The starting design is a 69-residue helical minibinder that rests its first and third helices against a mostly helical surface of the target, an ArnR1-like winged helix-turn-helix domain-containing protein from Aeropyrum.

Target: MEGLIYAVLKAIGENGVLTPGDAVRLVSAPRYRVLAAFQVLEELGLAETIYSRGSHKVFALTSLGRKVLLAVENGLTIRGLLEEGVERASPTLSEASSADQVISSGT

Starting design: QSFLFELAVLIVDIMNEFKEGKLSESEAKRELRRKVGELAKRYGLSEEEARKMIKIAIRLFEKFIENAQ

In silico complex, binder last:
């Protein structure tokens, strides 16, 4: 399961800009935890407020925040590729019915 | 993998434990110093860099207490 910080970083990055209220709806976590995540990300310089009016703040990732998100995602992608490679590397001399199973999974 | 990502996770976790009443203010600051110091060592930061990161984490926590939001 992805951590709260990753989920918030990714939500801001994918949407370009995001409010904490939008993030609460996108991320399955209590509101107070999402708000704390935004505070920490802003104070560490990973996200910044680009618009503020009353209680409405809109955040975007900083260049540093984008670099951090990319680094985390690159680690996740490498793990996924390694897992796929292990499964592919073990073909067996099985009957033609294995190939038919792939077809029946349905595209 | 990213020091800054793991640092953010550590700080948020401790902030939430404090807000939930599981840690006092002094206990939370002690845990921040310990865990940030251990993280810095794992990433090969110098002692000076580690002290700077700990100060940043403590300042972040103090601002969190002040804002209450």
């Amino acid at each position: 399961m992805e951590g709260l910080i990753y989920a918030v970083l990714k939500a801001i990055g994918e949407n370009g800009v995001l409010t904490p209220g939008d993030a609460v709806r996108l991320v399955s976590a209590p509101r107070y935890r999402v708000l704390a995540a935004f505070q920490v990300l802003e104070e560490l310089g990973l996200a910044e407020t680009i618009y503020s009016r009353g209680s409405h703040k809109v955040f975007a990732l900083t260049s540093l925040g984008r670099k951090v998100l990319l680094a985390v995602e690159n680690g996740l992608t490498i793990r996924g590729l390694l897992e796929e490679g292990v499964e592919r590397a073990s073909p067996t001399l099985s009957e033609a019915s294995s190939a038919d199973q792939v077809i029946s999974s349905g595209t | 993998q990213s020091f800054l990502f793991e640092l953010a996770v550590l700080i948020v976790d401790i902030m939430n434990e404090f807000k939930e009443g599981k840690l006092s203010e002094s206990e939370a600051k002690r845990e921040l110093r310990r865990k940030v110091g251990e993280l810095a060592k794992r990433y090969g930061l110098s002692e000076e860099e580690a002290r700077k990161m700990i100060k940043i984490a403590i300042r972040l926590f103090e601002k969190f207490i002040e804002n209450a939001q």

Binder helix 1 lays a hydrophobic stripe across target residues including Ile5, Val40 and Leu44, and ends with polar side chains beside the target's Tyr32 and Arg33. Helix 3 meets the target around Gln39 and Glu43. All structures and changes in binding described here are computed, and none has been confirmed by measurement.

## Variant 1: Q1Y

Problem: What happens when Q1Y puts an aromatic ring in the binder's N-terminal loop?

Solution: The variant is predicted to bind worse than the start. Gln1 touches target Gly75, whereas Tyr1 lies against target Leu64, Lys67, Val68 and Ala71. The broader contact does not explain the decline.

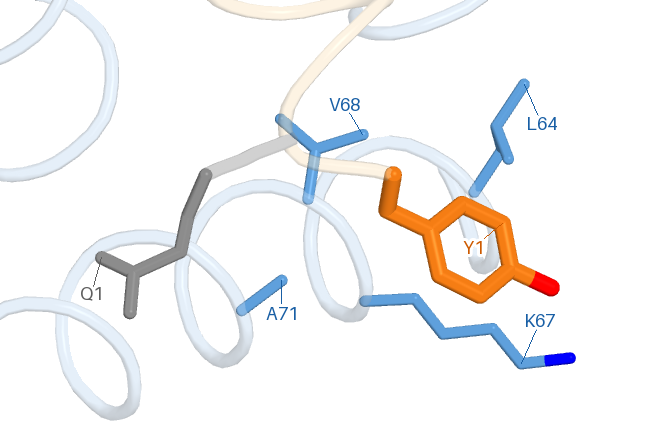
Q1Y with the old binder laid onto the new pose, showing the old side chain in gray, the new in orange, and target Leu64, Lys67, Val68 and Ala71 in blue. Dashes in these pictures mark polar contacts in a single prediction; the description keeps to bonds found in a majority of the models.

## Variant 2: K63R

Problem: How does K63R, exchanging one positive side chain for another in helix 3, fare?

Solution: It is predicted to leave binding about the same and is not kept. Arg63 preserves the salt bridge to target Glu43 but not lysine's packing against it, and binder Leu60 loses target Leu44. Either positive group seems adequate.

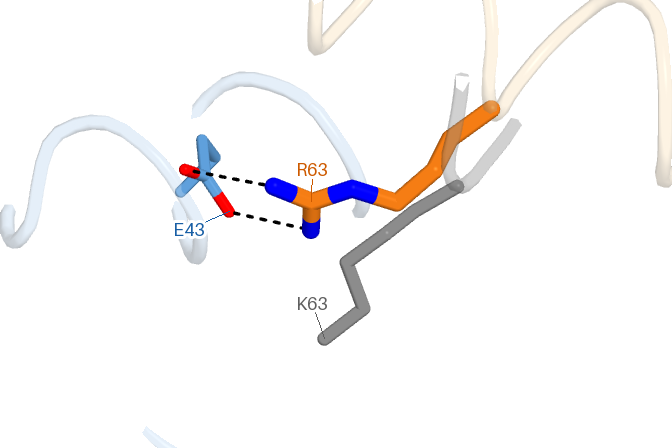
K63R beside target Glu43.

## Variant 3: L4F

Problem: What does L4F do near the start of helix 1?

Solution: It is predicted to diminish binding greatly. Leu4 nestles against target Leu64 and Val68, but with phenylalanine no reliable complex emerges. A rigid ring may fit this aliphatic patch poorly.

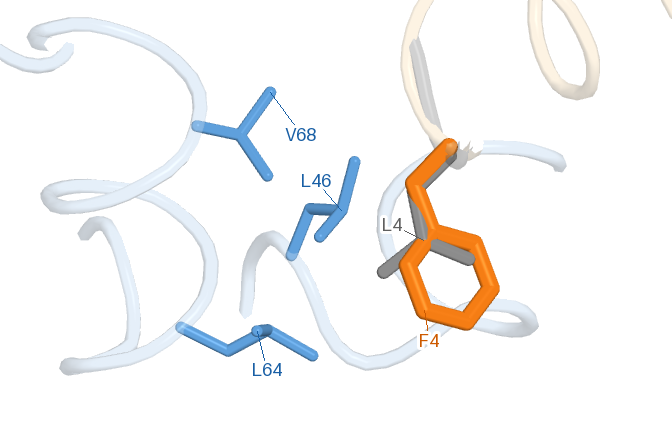
L4F laid onto the earlier pose, with target Leu46, Leu64 and Val68.

## Variant 4: K19E and R59V

Problem: K19E in helix 1 and R59V in helix 3 make the binder more negative. What follows?

Solution: The calculation disfavors the pair. Binder position 19 still touches target Tyr32, and position 59 has no lasting target contact either way. Among other shifts, binder Glu20 loses its hydrogen bond to Tyr32. A neighboring negative charge might unsettle it, but neither substitution is tested alone.

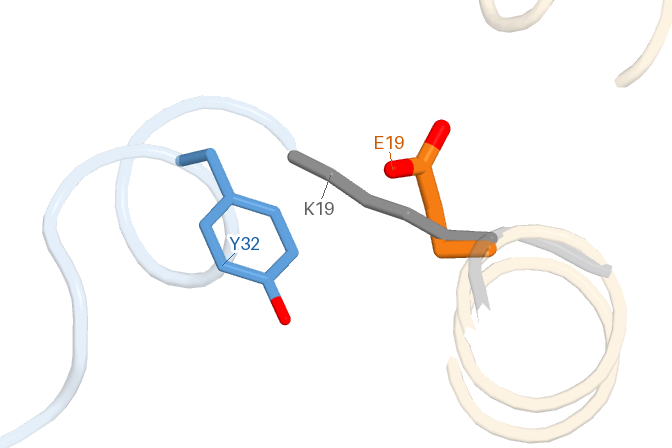
K19E beside target Tyr32, with the old binder laid onto the new pose.

## Variant 5: Q1T and L60K

Problem: How does Q1T at the N-terminus combine with L60K in helix 3?

Solution: The variant is predicted to bind far worse, and its placement is uncertain. Previously, Gln1 touches target Gly75, and Leu60 rests on target Glu43 and Leu44. Partly burying lysine's charge could be costly, though Q1T may contribute.

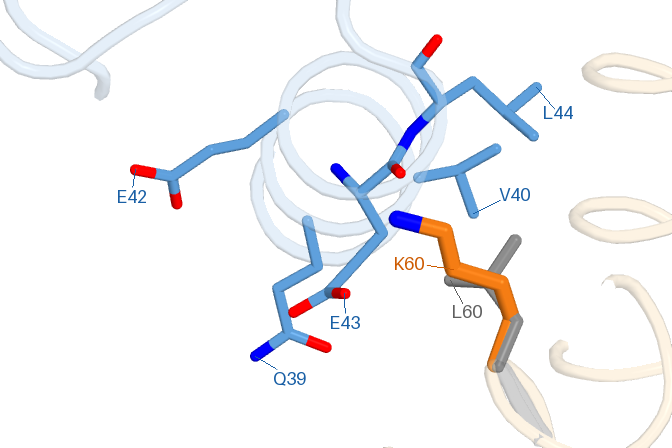
L60K laid onto the earlier pose, with target Gln39, Val40, Glu42, Glu43 and Leu44.

## Variant 6: N16A

Problem: What comes of N16A, which trims a helix 1 side chain to a methyl group?

Solution: It is predicted to boost binding and becomes the best design so far. Asn16 only grazes target Tyr32, Arg33 and Ala36, while Ala16 settles against Arg33. Elsewhere, binder Phe64 gains target Ala36, binder Leu4 trades target Val68 for Leu46, and binder Leu60 leaves target Leu44. Alanine favors helices and may let this one sit more snugly.

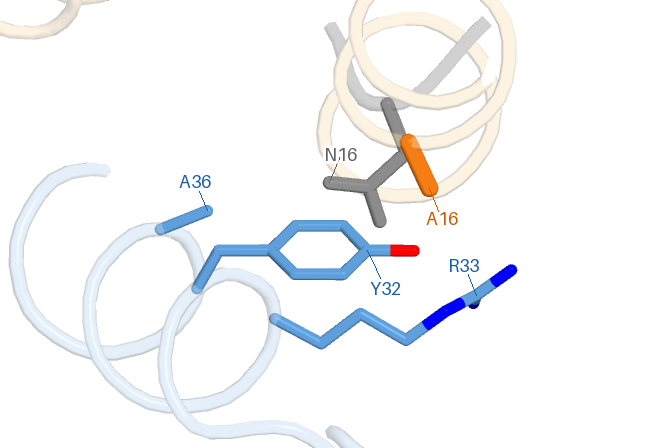
N16A with target Tyr32, Arg33 and Ala36.

## Variant 7: L7W

Problem: With Ala16 carried forward, what does L7W do in helix 1?

Solution: It is predicted to be very harmful. Leu7 lies against target Leu44, whereas the tryptophan variant finds no convincing position. The indole is probably too bulky for this leucine pairing.

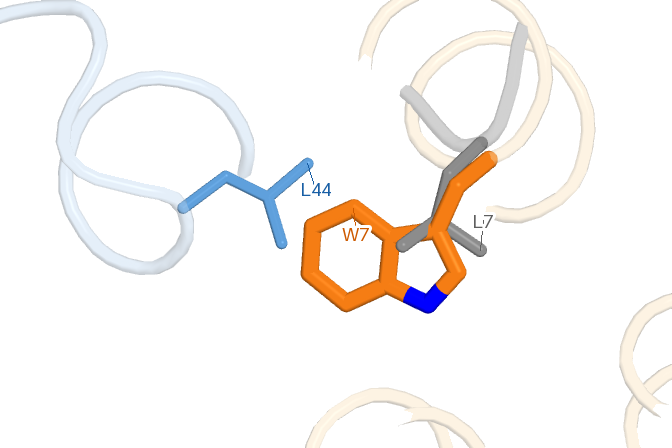
L7W laid onto the earlier pose, with target Leu44.

## Variant 8: A16Q and K63R

Problem: What if A16Q in helix 1 accompanies K63R in helix 3?

Solution: The pair is predicted to diminish binding. Gln16 keeps alanine's contact with target Arg33 and adds a hydrogen bond, but binder Glu20 loses its links to target Arg33 and Tyr32. Binder Arg63 still pairs with target Glu43. Since K63R alone was roughly neutral earlier, the likelier cause is glutamine competing with Glu20.

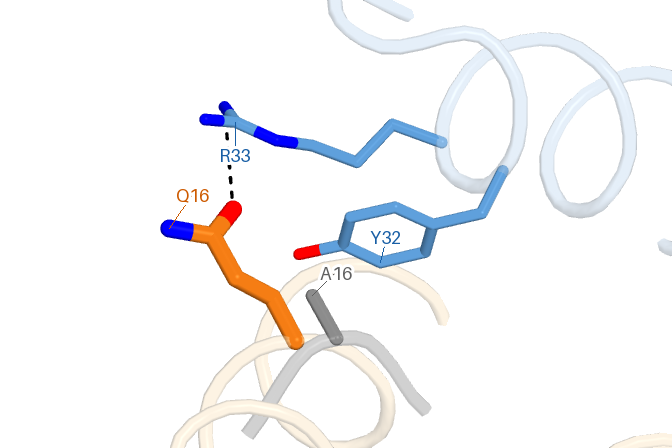
A16Q with target Tyr32 and Arg33.

## Variant 9: I11F and K19I

Problem: How do I11F and K19I, both in helix 1, affect the design?

Solution: Together they are strongly disfavored by the calculation. The two positions retain their respective target partners, Val40 and Tyr32, yet binder Val12, Met15 and Leu60 all lose Val40. Phe11 may wedge its neighbors away, although its effect cannot be separated from that of K19I.

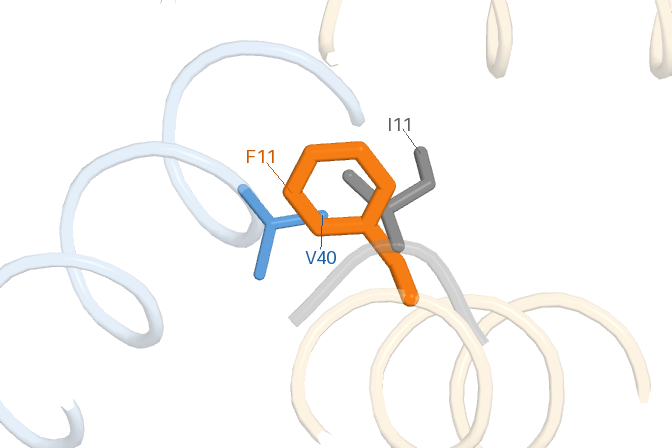
I11F beside target Val40.

## Variant 10: F5I

Problem: F5I replaces a ring in helix 1 with a branched chain. What is the effect?

Solution: The variant is predicted to bind much worse. Phe5 spans target Ile5, Tyr6, Leu9 and Val72, and with isoleucine the model cannot place the binder reliably. The shorter side chain probably cannot bridge that patch.

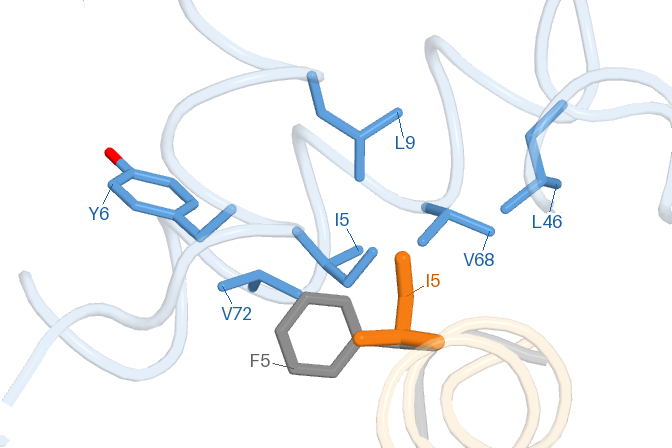
F5I laid onto the earlier pose, with target residues including Ile5, Tyr6, Leu9 and Val72.

## Variant 11: A8F and A16V

Problem: What happens when A8F and A16V enlarge two alanines in helix 1?

Solution: This is predicted to be very harmful. Ala8 sits against target Ile5 and Ala16 against target Arg33, but the variant has no dependable bound structure. Extra bulk at either position could hold the helix off the target.

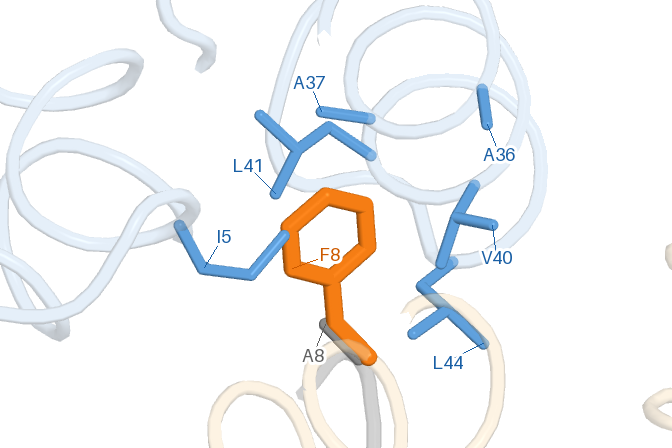
A8F laid onto the earlier pose, with target residues including Ile5, Val40, Leu41 and Leu44.

## Variant 12: A8H and K19F

Problem: How does helix 1 respond to A8H with K19F?

Solution: The calculation strongly disfavors them. The original residues touch target Ile5 and Tyr32 respectively, while the new arrangement is too uncertain to read. Histidine may force a polar ring into a tight hydrophobic space, though K19F could also matter.

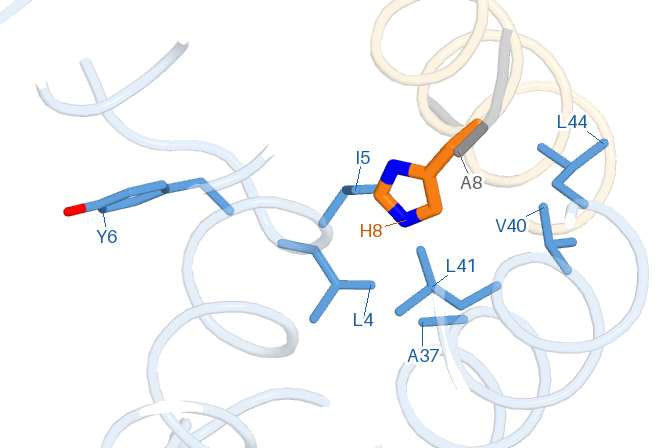
A8H laid onto the earlier pose, with target residues including Ile5, Ala37, Val40 and Leu41.

## Variant 13: V9E

Problem: What does V9E, adding a negative charge to helix 1, do?

Solution: It is predicted to diminish binding. Both valine and glutamate touch target Ile5, so the contacts alone give no explanation. A carboxylate may be poorly solvated beside that hydrophobic residue.

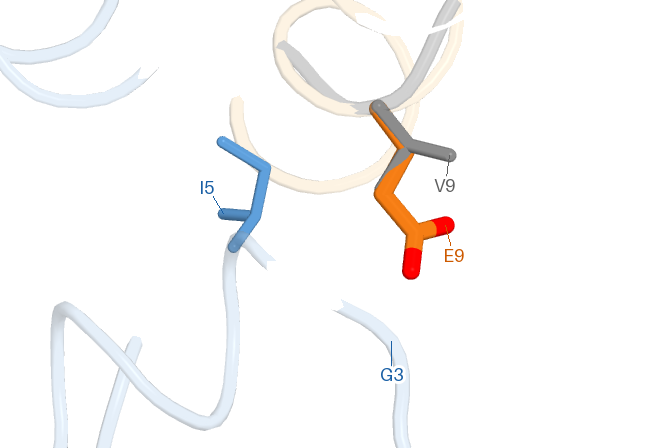
V9E with target Gly3 and Ile5.

## Variant 14: L7F

Problem: How does L7F in helix 1 compare with the best design so far?

Solution: It is predicted to bind worse. Phe7 keeps leucine's contact with target Leu44, but binder Leu4, Phe5 and Leu60 lose target Leu46, Leu9 and Val40 respectively. Together with the larger setback from tryptophan, this suggests that bulk here disturbs the surrounding fit.

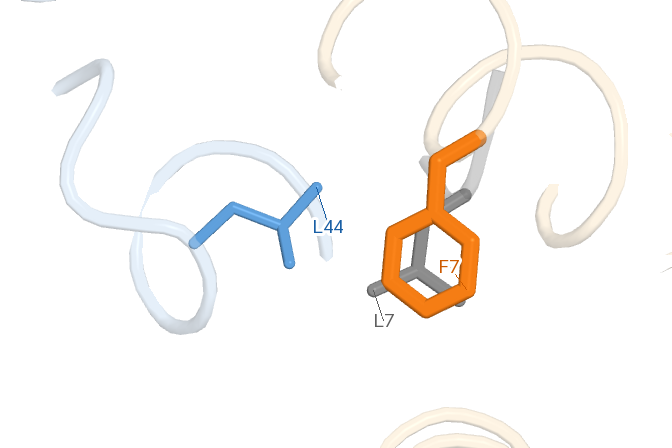
L7F beside target Leu44.

## Variant 15: L60W

Problem: What results from L60W in helix 3?

Solution: It is predicted to diminish binding sharply. In the best design so far, Leu60 lies against target Val40 and Glu43. Tryptophan yields no trustworthy complex, perhaps because it cannot fit between the helices.

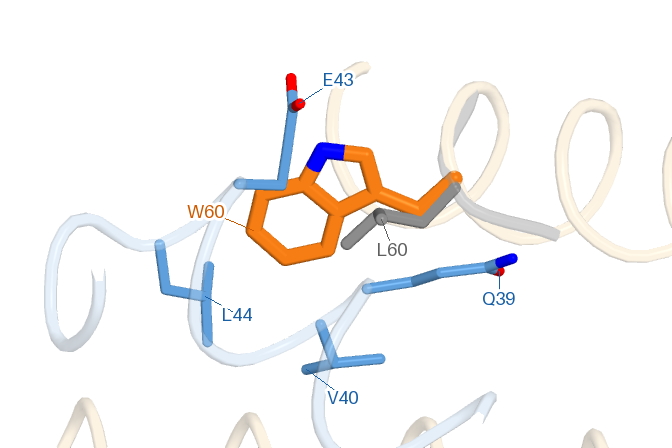
L60W laid onto the earlier pose, with target Gln39, Val40, Glu43 and Leu44.

## Variant 16: A8M

Problem: A8M gives helix 1 a flexible hydrophobic side chain. How does it fare?

Solution: The variant is predicted to bind far worse. Alanine's contact with target Ile5 gives way to an unresolved binding arrangement. This substitution isolates binder position 8 and, in line with the phenylalanine and histidine variants, suggests there is little spare room.

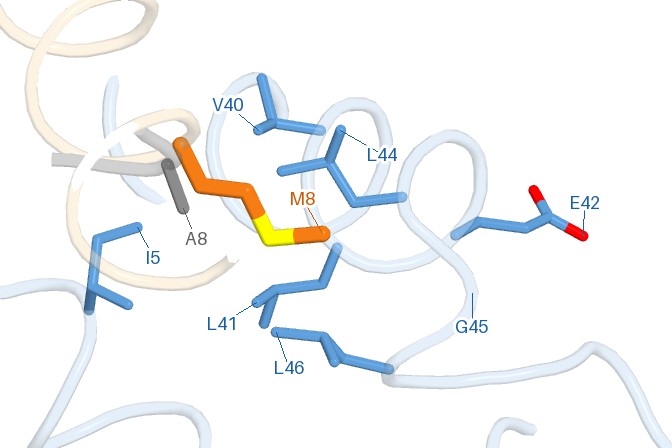
A8M laid onto the earlier pose, with target residues including Ile5, Val40, Leu41 and Leu44.

## Variant 17: E20Y and L60F

Problem: What do two aromatic substitutions, E20Y in helix 1 and L60F in helix 3, bring?

Solution: They are predicted to be very harmful, leaving the binder's position in doubt. Glu20 bonds to target Tyr32 and Arg33, and tyrosine cannot reproduce its salt bridge. Phe60 may crowd target Val40 and Glu43 where leucine fits. Either change could be responsible.

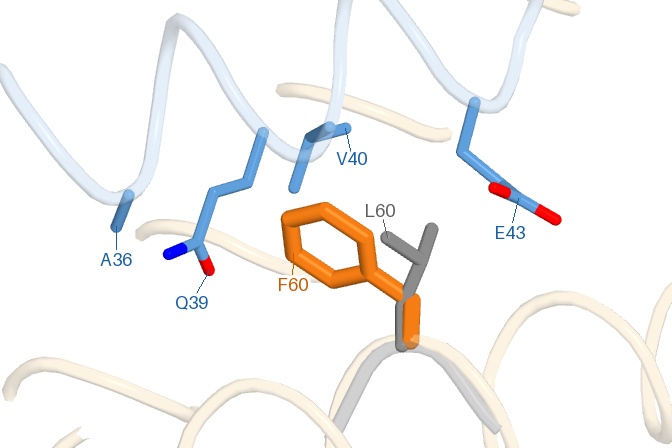
L60F laid onto the earlier pose, with target Ala36, Gln39, Val40 and Glu43.

## Variant 18: L60A

Problem: What happens when L60A shortens that helix 3 side chain?

Solution: The calculation favors it, and it joins N16A in the best design so far. Ala60 gives up leucine's contact with target Val40, keeps Glu43, and forms a backbone hydrogen bond to target Gln39. A small residue plausibly lets helix 3 approach more closely, consistent with the setbacks involving lysine, tryptophan and phenylalanine.

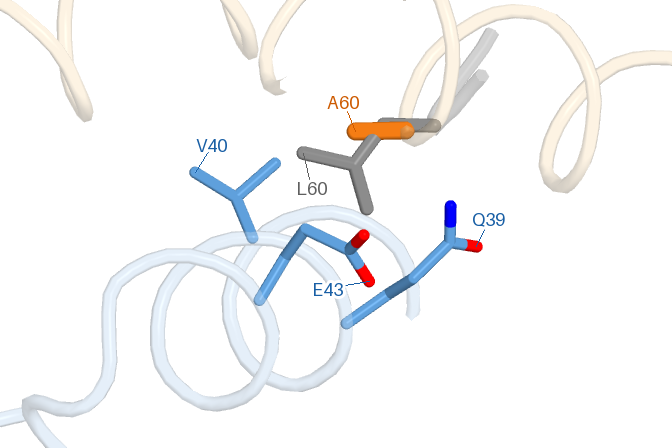
L60A with target Gln39, Val40 and Glu43.

## Variant 19: Q1S and F18W

Problem: With Ala16 and Ala60 in place, what do N-terminal Q1S and helix 1's F18W do?

Solution: The pair is predicted to be helpful, and both are kept. Gln1 has no persistent target contact by now, and Ser1 only brushes target Val72. Neither ring at position 18 steadily engages the target, although binder Phe64 gains target Gln39. These small changes do not clearly explain the gain, and neither substitution can be credited alone.

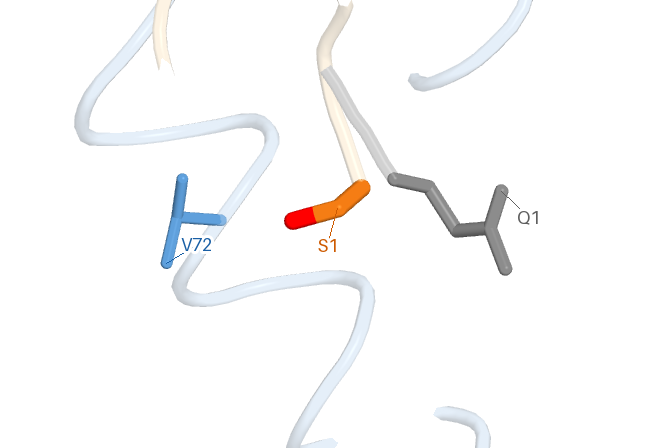
Q1S near target Val72, with the old binder laid onto the new pose.

## What this target wants

The best design overall is variant 19, which carries Q1S, N16A, F18W and L60A. Its interface is modelled with confidence, and it is predicted to bind far better than the start.

Final design: SSFLFELAVLIVDIMAEWKEGKLSESEAKRELRRKVGELAKRYGLSEEEARKMIKIAIRAFEKFIENAQ

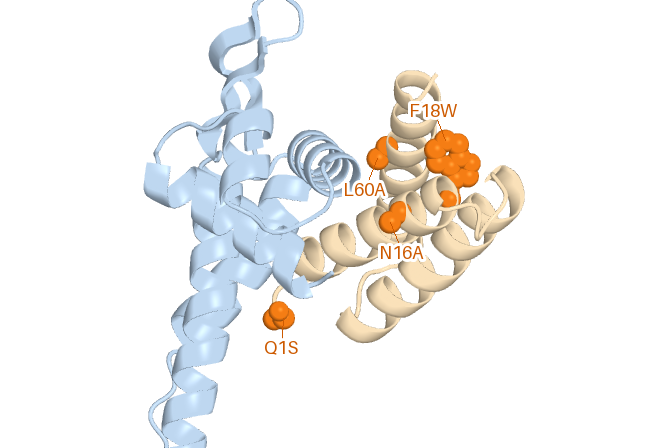
The final complex, with the target pale blue, the binder pale orange and side chains that differ from the start as orange spheres.

The predictions favor a closely fitted hydrophobic face on binder helix 1. Its Phe5 spans the patch around target Ile5 and Tyr6, while its Leu4 and Leu7 meet target leucines. Binder Val9 touches target Ile5, and binder Ile11, Val12 and Met15 gather around target Val40. Alanine is preferred at binder positions 8, 16 and 60, where the helices appear to approach closely.

At the polar edges, the favored designs keep binder Glu20 paired with target Tyr32 and Arg33, and a positive residue at binder position 63 opposite target Glu43. The calculations argue against rings at binder positions 4 and 7, isoleucine at 5, bulk at 8 or 60, a negative charge at 9, and changes that cost Glu20 its partners.